Student: The target is a DUF3055 family protein from Bacillaceae: MKNISYLKDEIQDAKAQFISFKGDNKRFDLVIFTSPFFSEDKIVLDLNTNKYSKLNQETIEKTSDVEHALHYNEMEADEFRLFVKPLLKSDS

The starting nanobody is: QVQLQESGGGLVQAGGSLRLSCAVSGITVSSAYMYWYRQAPGKQRELVAIIGPSGRTGYADSAKGRFTISRDNTKNTVYLQMDNLKPEDTAVYYCNAIRGSRDYWGQGTQVTVSS

A model of the two together, with the target as the first chain:
Amino acid sequence: MKNISYLKDEIQDAKAQFISFKGDNKRFDLVIFTSPFFSEDKIVLDLNTNKYSKLNQETIEKTSDVEHALHYNEMEADEFRLFVKPLLKSDS
Amino acid sequence: QVQLQESGGGLVQAGGSLRLSCAVSGITVSSAYMYWYRQAPGKQRELVAIIGPSGRTGYADSAKGRFTISRDNTKNTVYLQMDNLKPEDTAVYYCNAIRGSRDYWGQGTQVTVSS
Repeated sequence: MKNISYLKDEIQDAKAQFISFKGDNKRFDLVIFTSPFFSEDKIVLDLNTNKYSKLNQETIEKTSDVEHALHYNEMEADEFRLFVKPLLKSDS
Repeated sequence: QVQLQESGGGLVQAGGSLRLSCAVSGITVSSAYMYWYRQAPGKQRELVAIIGPSGRTGYADSAKGRFTISRDNTKNTVYLQMDNLKPEDTAVYYCNAIRGSRDYWGQGTQVTVSS
């Protein structure tokens, strides 16, 4: 049997921010994970679909990182950006 | 250089109305996420209203139905119309803009609602 070795094996604390809000046609139930491991990015998980994206203030504007990654249509993505963008501020 | 300047605050009796203005220079308001926050003494700053580049708006529960955020792209100005004001609305109101990775704040304007 081959021995398995990890290239990285670290335990780190992370902040999880649980956020729920209603858009016009969709309820968003999200978790936003912050950790030094992700540097300037935060992981935003949609609890209803189990989709996630690694986002910062720039990538939240990109179709690939929101509409495609989270499987949101244009209206859902616009509403997501409206409420989530202030939560991605770099607060050291 | 980006500057945000709030105006229109003041003293008003409960049930009254007030319109705040945020004059913006250095960025185009229609290309930014624009926010109104407020902070009462001894409390944390809280989000009140949002308007995004598409013109879509959002409100905190405490503001819904009473406050309206809008913008005038010709004047590069964002407004907060506040109706049916309550003493609980007494706070310093701040204009905030996010464009790209940059976060910009105004100095604030005091709103005081007397009973």

Tutor: Structures and outcomes here are all computed, so each verdict comes from a prediction rather than an experiment.

Student: What do the binder substitutions I50Y in CDR2 and I98W in CDR3 do?

Tutor: This variant underperforms the start in silico. I50 originally rests against target L82, and I98 against target K85 and K89. With both enlarged, the binder cannot be placed reliably, so the new contacts are unknown. The start remains the working design.

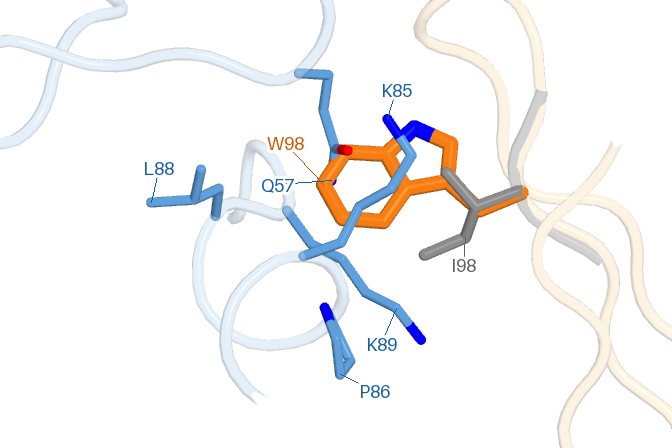
I98W is overlaid on the earlier pose near target K85 and K89, with the old side chain gray, the new one orange and target residues blue. In every panel, a dashed line is a polar contact in that particular model; the discussion ignores those that don't recur across predictions.

Student: How about G58A in CDR2 with G100Y in CDR3?

Tutor: Computed binding goes down. Binder G58 only grazes target L82 and F83, as G100 does target Q57 and K85. The variant has no dependable pose, and neither substitution can be blamed individually.

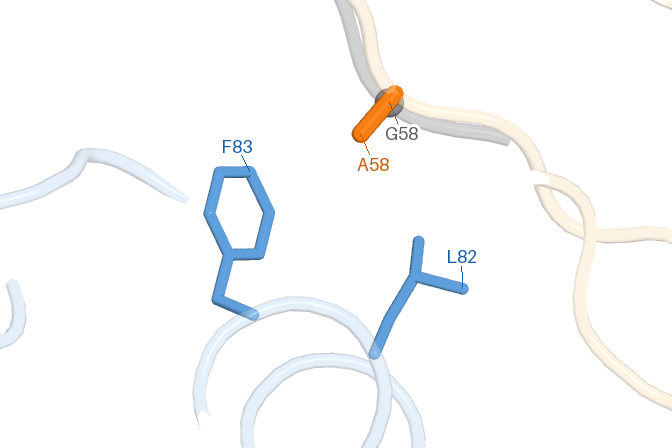
Binder G58A appears beside target L82 and F83.

Student: And S54G with R56K, both in CDR2?

Tutor: The predicted effect is about neutral, so the working design stays. Glycine loses serine's hydrogen bond to target D78. Lysine keeps arginine's packing against target D78, E79 and L82 but loses its salt bridges to D24, D78 and E79. Those polar links may contribute little in this pose.

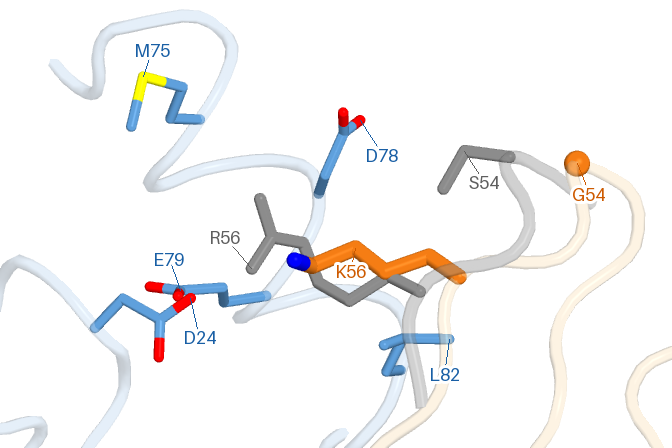
R56K and S54G are shown with target D24, D78, E79 and L82.

Student: What about Y35A in CDR1 with S101N in CDR3?

Tutor: The pair is computed to be unfavorable. Y35 lies against target P86, while S101 just brushes target Q57 and E58. Losing the ring against proline is a plausible cost, but the variant's placement is uncertain and the substitutions are not separated.

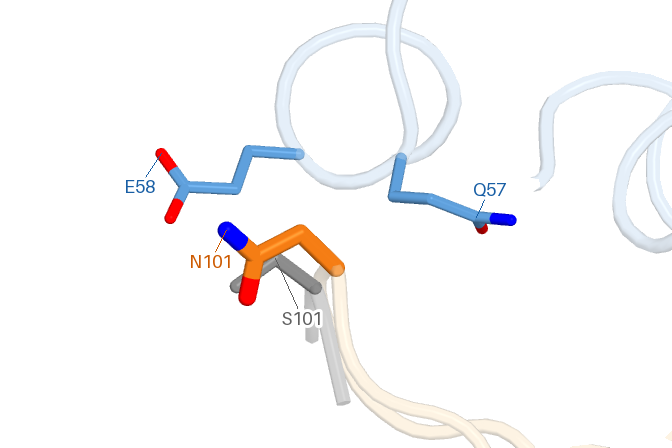
S101N is overlaid on the earlier pose near target Q57 and E58.

Student: What does G100N do alone?

Tutor: Its predicted effect is negative. The glycine hardly meets the target, and asparagine yields no trustworthy pose, so contacts don't explain the loss.

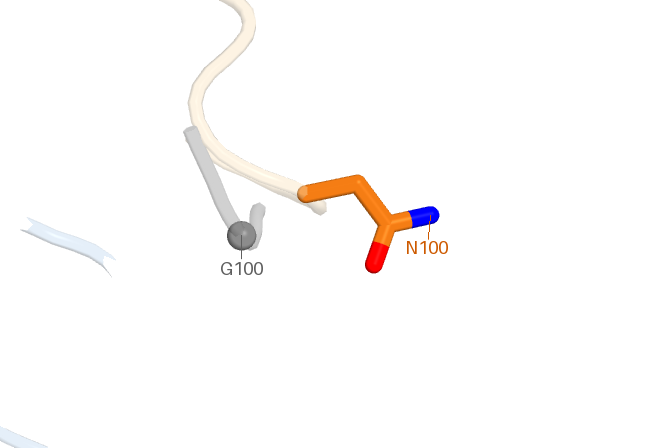
G100N is shown with no target residue close enough to draw.

Student: And G100N together with I50D?

Tutor: That also underperforms in silico, with no clear binding geometry. Aspartate puts a charge where isoleucine meets hydrophobic target L82, which is probably costly, although G100N is already unfavorable alone.

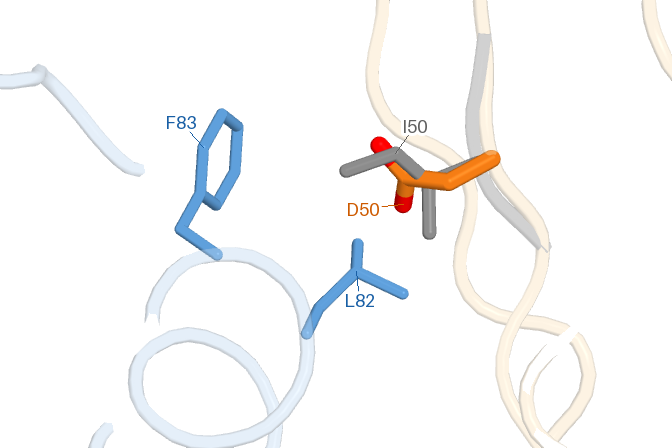
I50D is overlaid on the earlier pose beside target L82 and F83.

Student: How does G100H fare?

Tutor: It is predicted to destabilize the complex. Histidine adds a polar ring where glycine makes only glancing contact, but without a reliable pose the cause stays open.

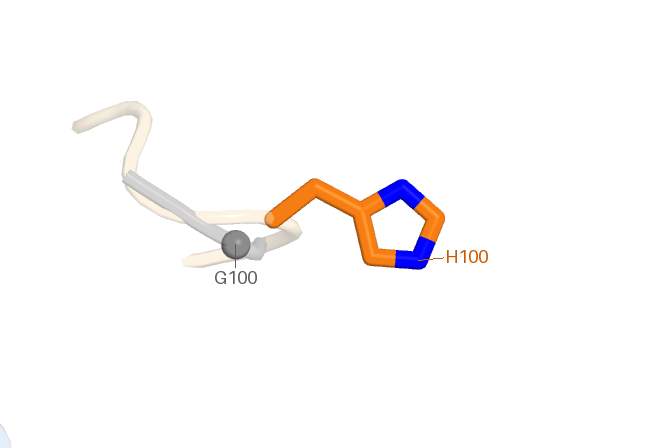
G100H appears with no target residue within drawing range.

Student: What happens with S54Y in CDR2?

Tutor: Computed binding falls, and the placement becomes doubtful. Serine hydrogen-bonds to target D78, yet the variant containing S54G loses that bond at no evident cost. Tyrosine's bulk is therefore the likelier problem.

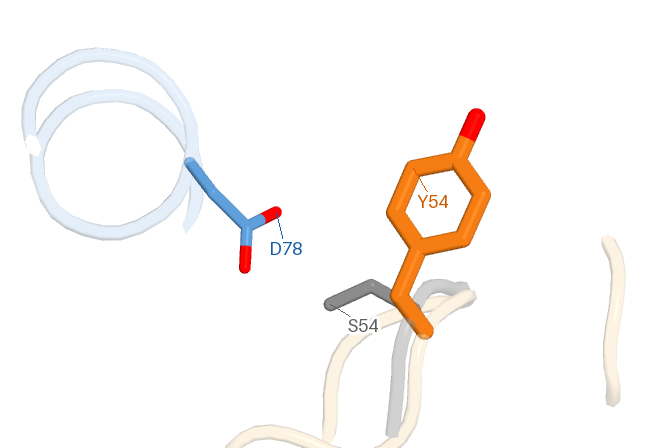
S54Y is shown next to target D78.

Student: What about I98K and S101G in CDR3?

Tutor: Together they are computed to be unfavorable. I98 leans on target K85 and K89, so another lysine might be repelled, while glycine could loosen the loop. No convincing pose is available to check either idea.

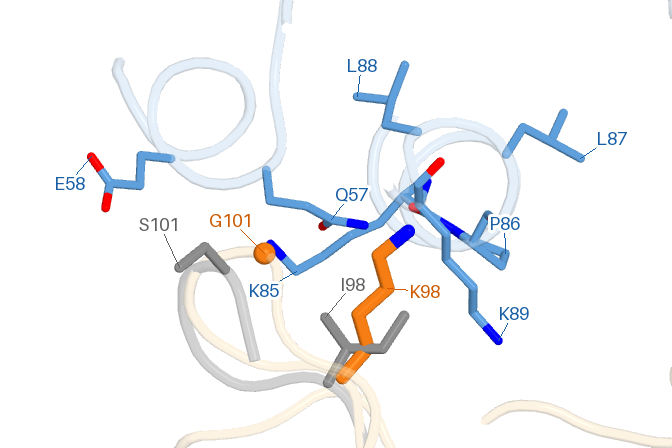
I98K and S101G are overlaid on the earlier pose near target Q57, E58, K85 and K89.

Student: And G52F in CDR2?

Tutor: The predicted effect is negative. G52 skims target L82, and the phenylalanine variant finds no settled position. There may be too little room for a ring.

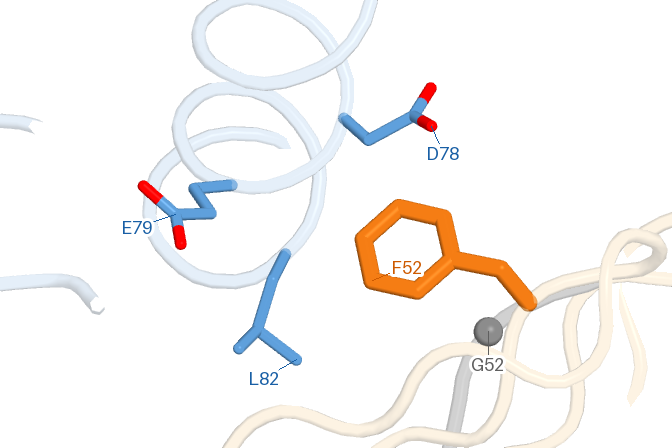
G52F appears with target D78, E79 and L82.

Student: What do I98F and G100Y do together?

Tutor: Computed binding goes up sharply, and this becomes the working design. The pose shifts: where I98 touches target K85 and K89, F98 lies against Q57, I60, E61 and K85. A flat ring suits I60 and the carbon stretches of those polar side chains. Y100 hydrogen-bonds through its backbone to target E61.

In CDR1, Y33 leaves target E61 and K85 and hydrogen-bonds to D78, while Y35 gains packing and a hydrogen bond to the backbone at target L82. The gain belongs to the pair, and since G100Y also appears in a losing variant, its value may depend on context.

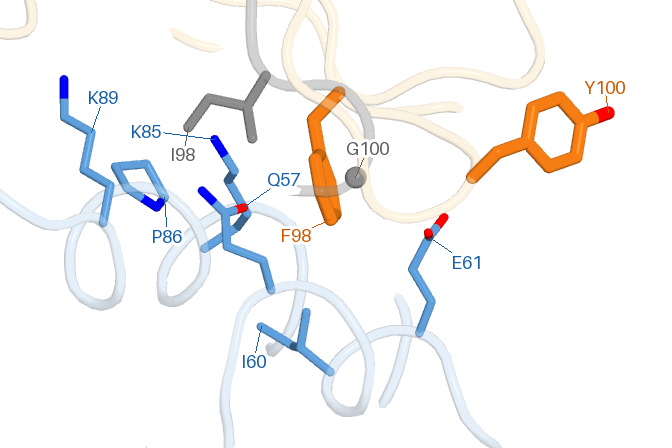
I98F and G100Y are shown with target Q57, I60, E61 and K85.

Student: From there, what about I50V with S54D?

Tutor: The variant underperforms badly in silico and cannot be positioned with confidence. In the working design, I50 touches target L82 and F83, and S54 hydrogen-bonds to target D78. Valine may cover less of the hydrophobic patch, and aspartate may repel D78.

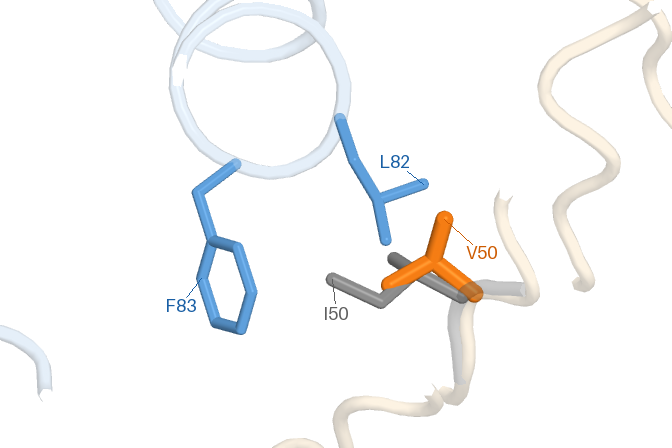
I50V is overlaid on the earlier pose beside target L82 and F83.

Student: What does F98Y do?

Tutor: It is predicted to stabilize the complex and joins the working design. Tyrosine keeps the ring's contacts with target Q57, I60, E61 and K85 and adds a hydrogen bond to the Q57 backbone. That apparently outweighs binder D103 losing its own hydrogen bond to Q57.

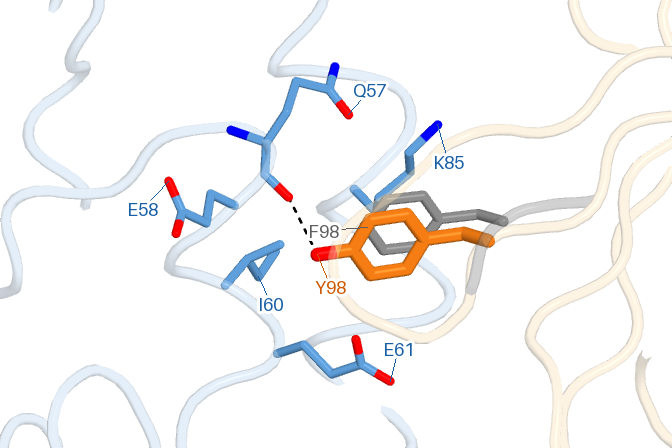
F98Y appears among target Q57, I60, E61 and K85.

Student: And Y100H with S101N?

Tutor: Computed binding drops steeply. Both original residues hydrogen-bond through their backbones to target E61, and S101 also nestles against target E58 and bonds to its backbone. The substitutions may disturb this close fit, though the variant's geometry is too uncertain to tell.

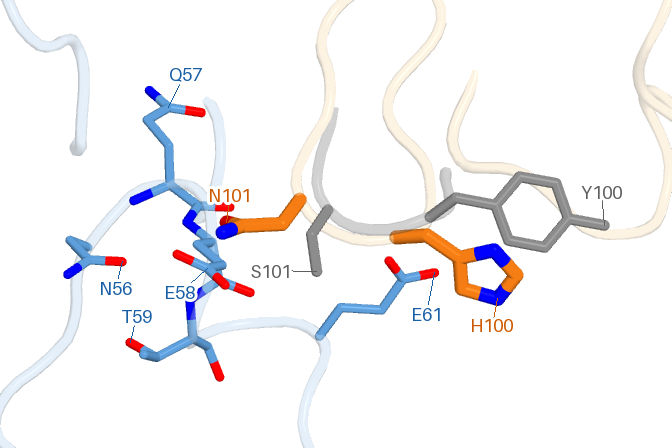
S101N and Y100H are overlaid on the earlier pose near target Q57, E58 and E61.

Student: How about I50L with R56L in CDR2?

Tutor: This variant outperforms the working design in silico, and both substitutions are kept. L50 touches target L82 and F83, as isoleucine does. R56 has a salt bridge to target E79 and a hydrogen bond to the target's K22 backbone. L56 gives up both and packs against G23, E79, L82 and F83. Hydrophobic coverage seems to matter more than charge pairing here, though neither leucine's share is isolated.

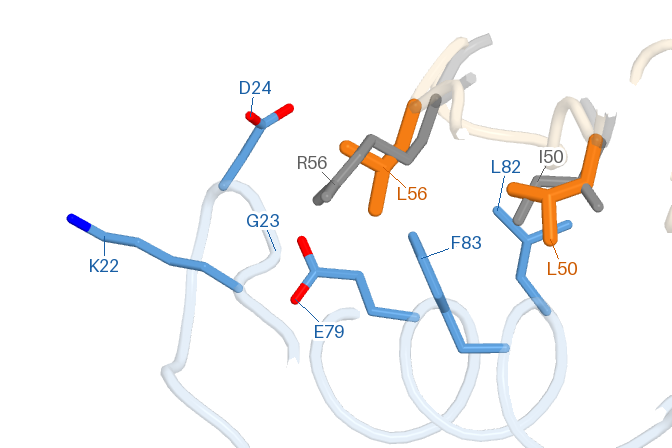
R56L and I50L are shown with target G23, E79, L82 and F83.

Student: What happens with Y98N?

Tutor: The predicted effect is negative. Asparagine touches and hydrogen-bonds to target K85, but loses tyrosine's packing against I60 and E61 and its bond to the Q57 backbone. Binder D103 also loses its salt bridge to K85. New contacts elsewhere, including a hydrogen bond from binder N96 to target K89, apparently cannot replace the ring.

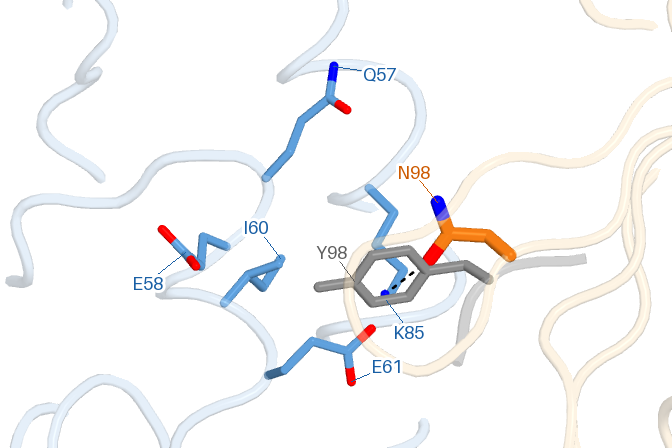
Y98N appears with target Q57, I60, E61 and K85.

Student: And Y33K in CDR1 with L50S in CDR2?

Tutor: They are computed to be strongly unfavorable, leaving no credible pose. Y33 hydrogen-bonds to target D78 and lies against D78, R81 and L82, while L50 covers target L82 and F83. Both substitutions probably strip packing from around L82.

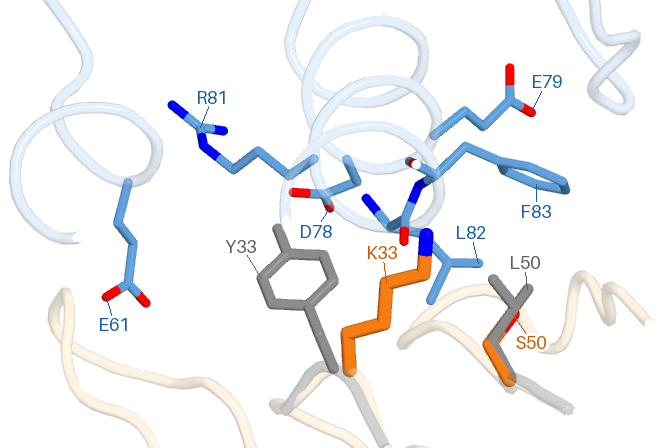
Y33K and L50S are overlaid on the earlier pose near target D78, R81, L82 and F83.

Student: What about Y98Q?

Tutor: Computed binding goes down by a large margin. Of tyrosine's contacts, glutamine keeps only the packing against target K85. Binder R99 also loses its salt bridge to target E61, and S101 its hold on target E58, suggesting that the ring helps position the neighboring loop residues.

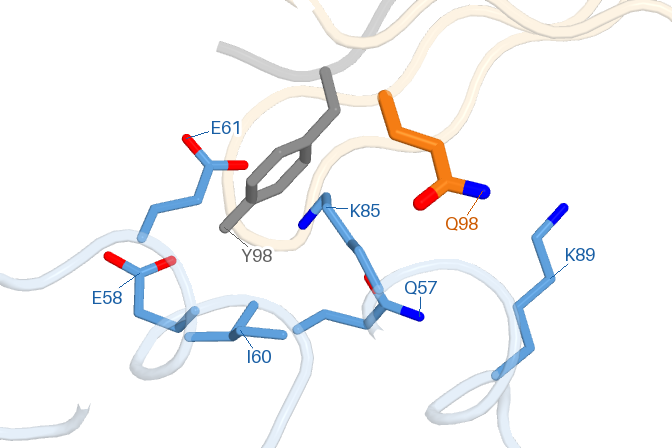
Y98Q is shown with target Q57, E58, I60, E61 and K85.

Student: Which design comes out best overall?

Tutor: The one carrying I50L, R56L, I98Y and G100Y. It far outperforms the start in silico, and its interface is predicted with confidence.

Its sequence is: QVQLQESGGGLVQAGGSLRLSCAVSGITVSSAYMYWYRQAPGKQRELVALIGPSGLTGYADSAKGRFTISRDNTKNTVYLQMDNLKPEDTAVYYCNAYRYSRDYWGQGTQVTVSS

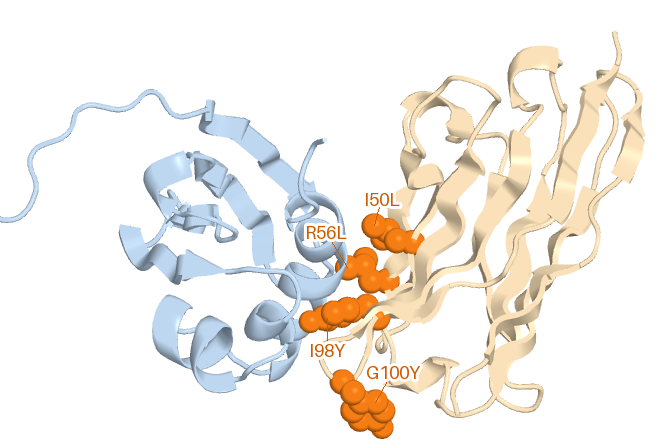
The whole final complex shows the target in pale blue, the binder in pale orange and the side chains that differ from the start as orange spheres.

Student: So what does this target want from a binder?

Tutor: The predictions favor covering two helical patches. At target L82 and F83, they favor aliphatic side chains at binder positions 50 and 56, with paired leucines doing best. Binder Y33 and Y35 add packing and hydrogen bonds to target D78 and the L82 backbone, respectively, while framework L47 meets target P86.

Between target I60, E61 and K85, they favor tyrosine at binder position 98, whose ring packs while its hydroxyl can reach the target's Q57 backbone. Binder Y100 and a small S101 present their backbones to target E61, and salt bridges join binder R99 to E61 and binder D103 to target K85.

The predictions disfavor amide side chains at binder position 98 and, in the starting design, bulky rings at 52 or 54 and asparagine or histidine at 100. On the weaker evidence of paired substitutions, they also argue against polar residues at 50, lysine or tryptophan at 98, and replacing Y33, Y35 or S101.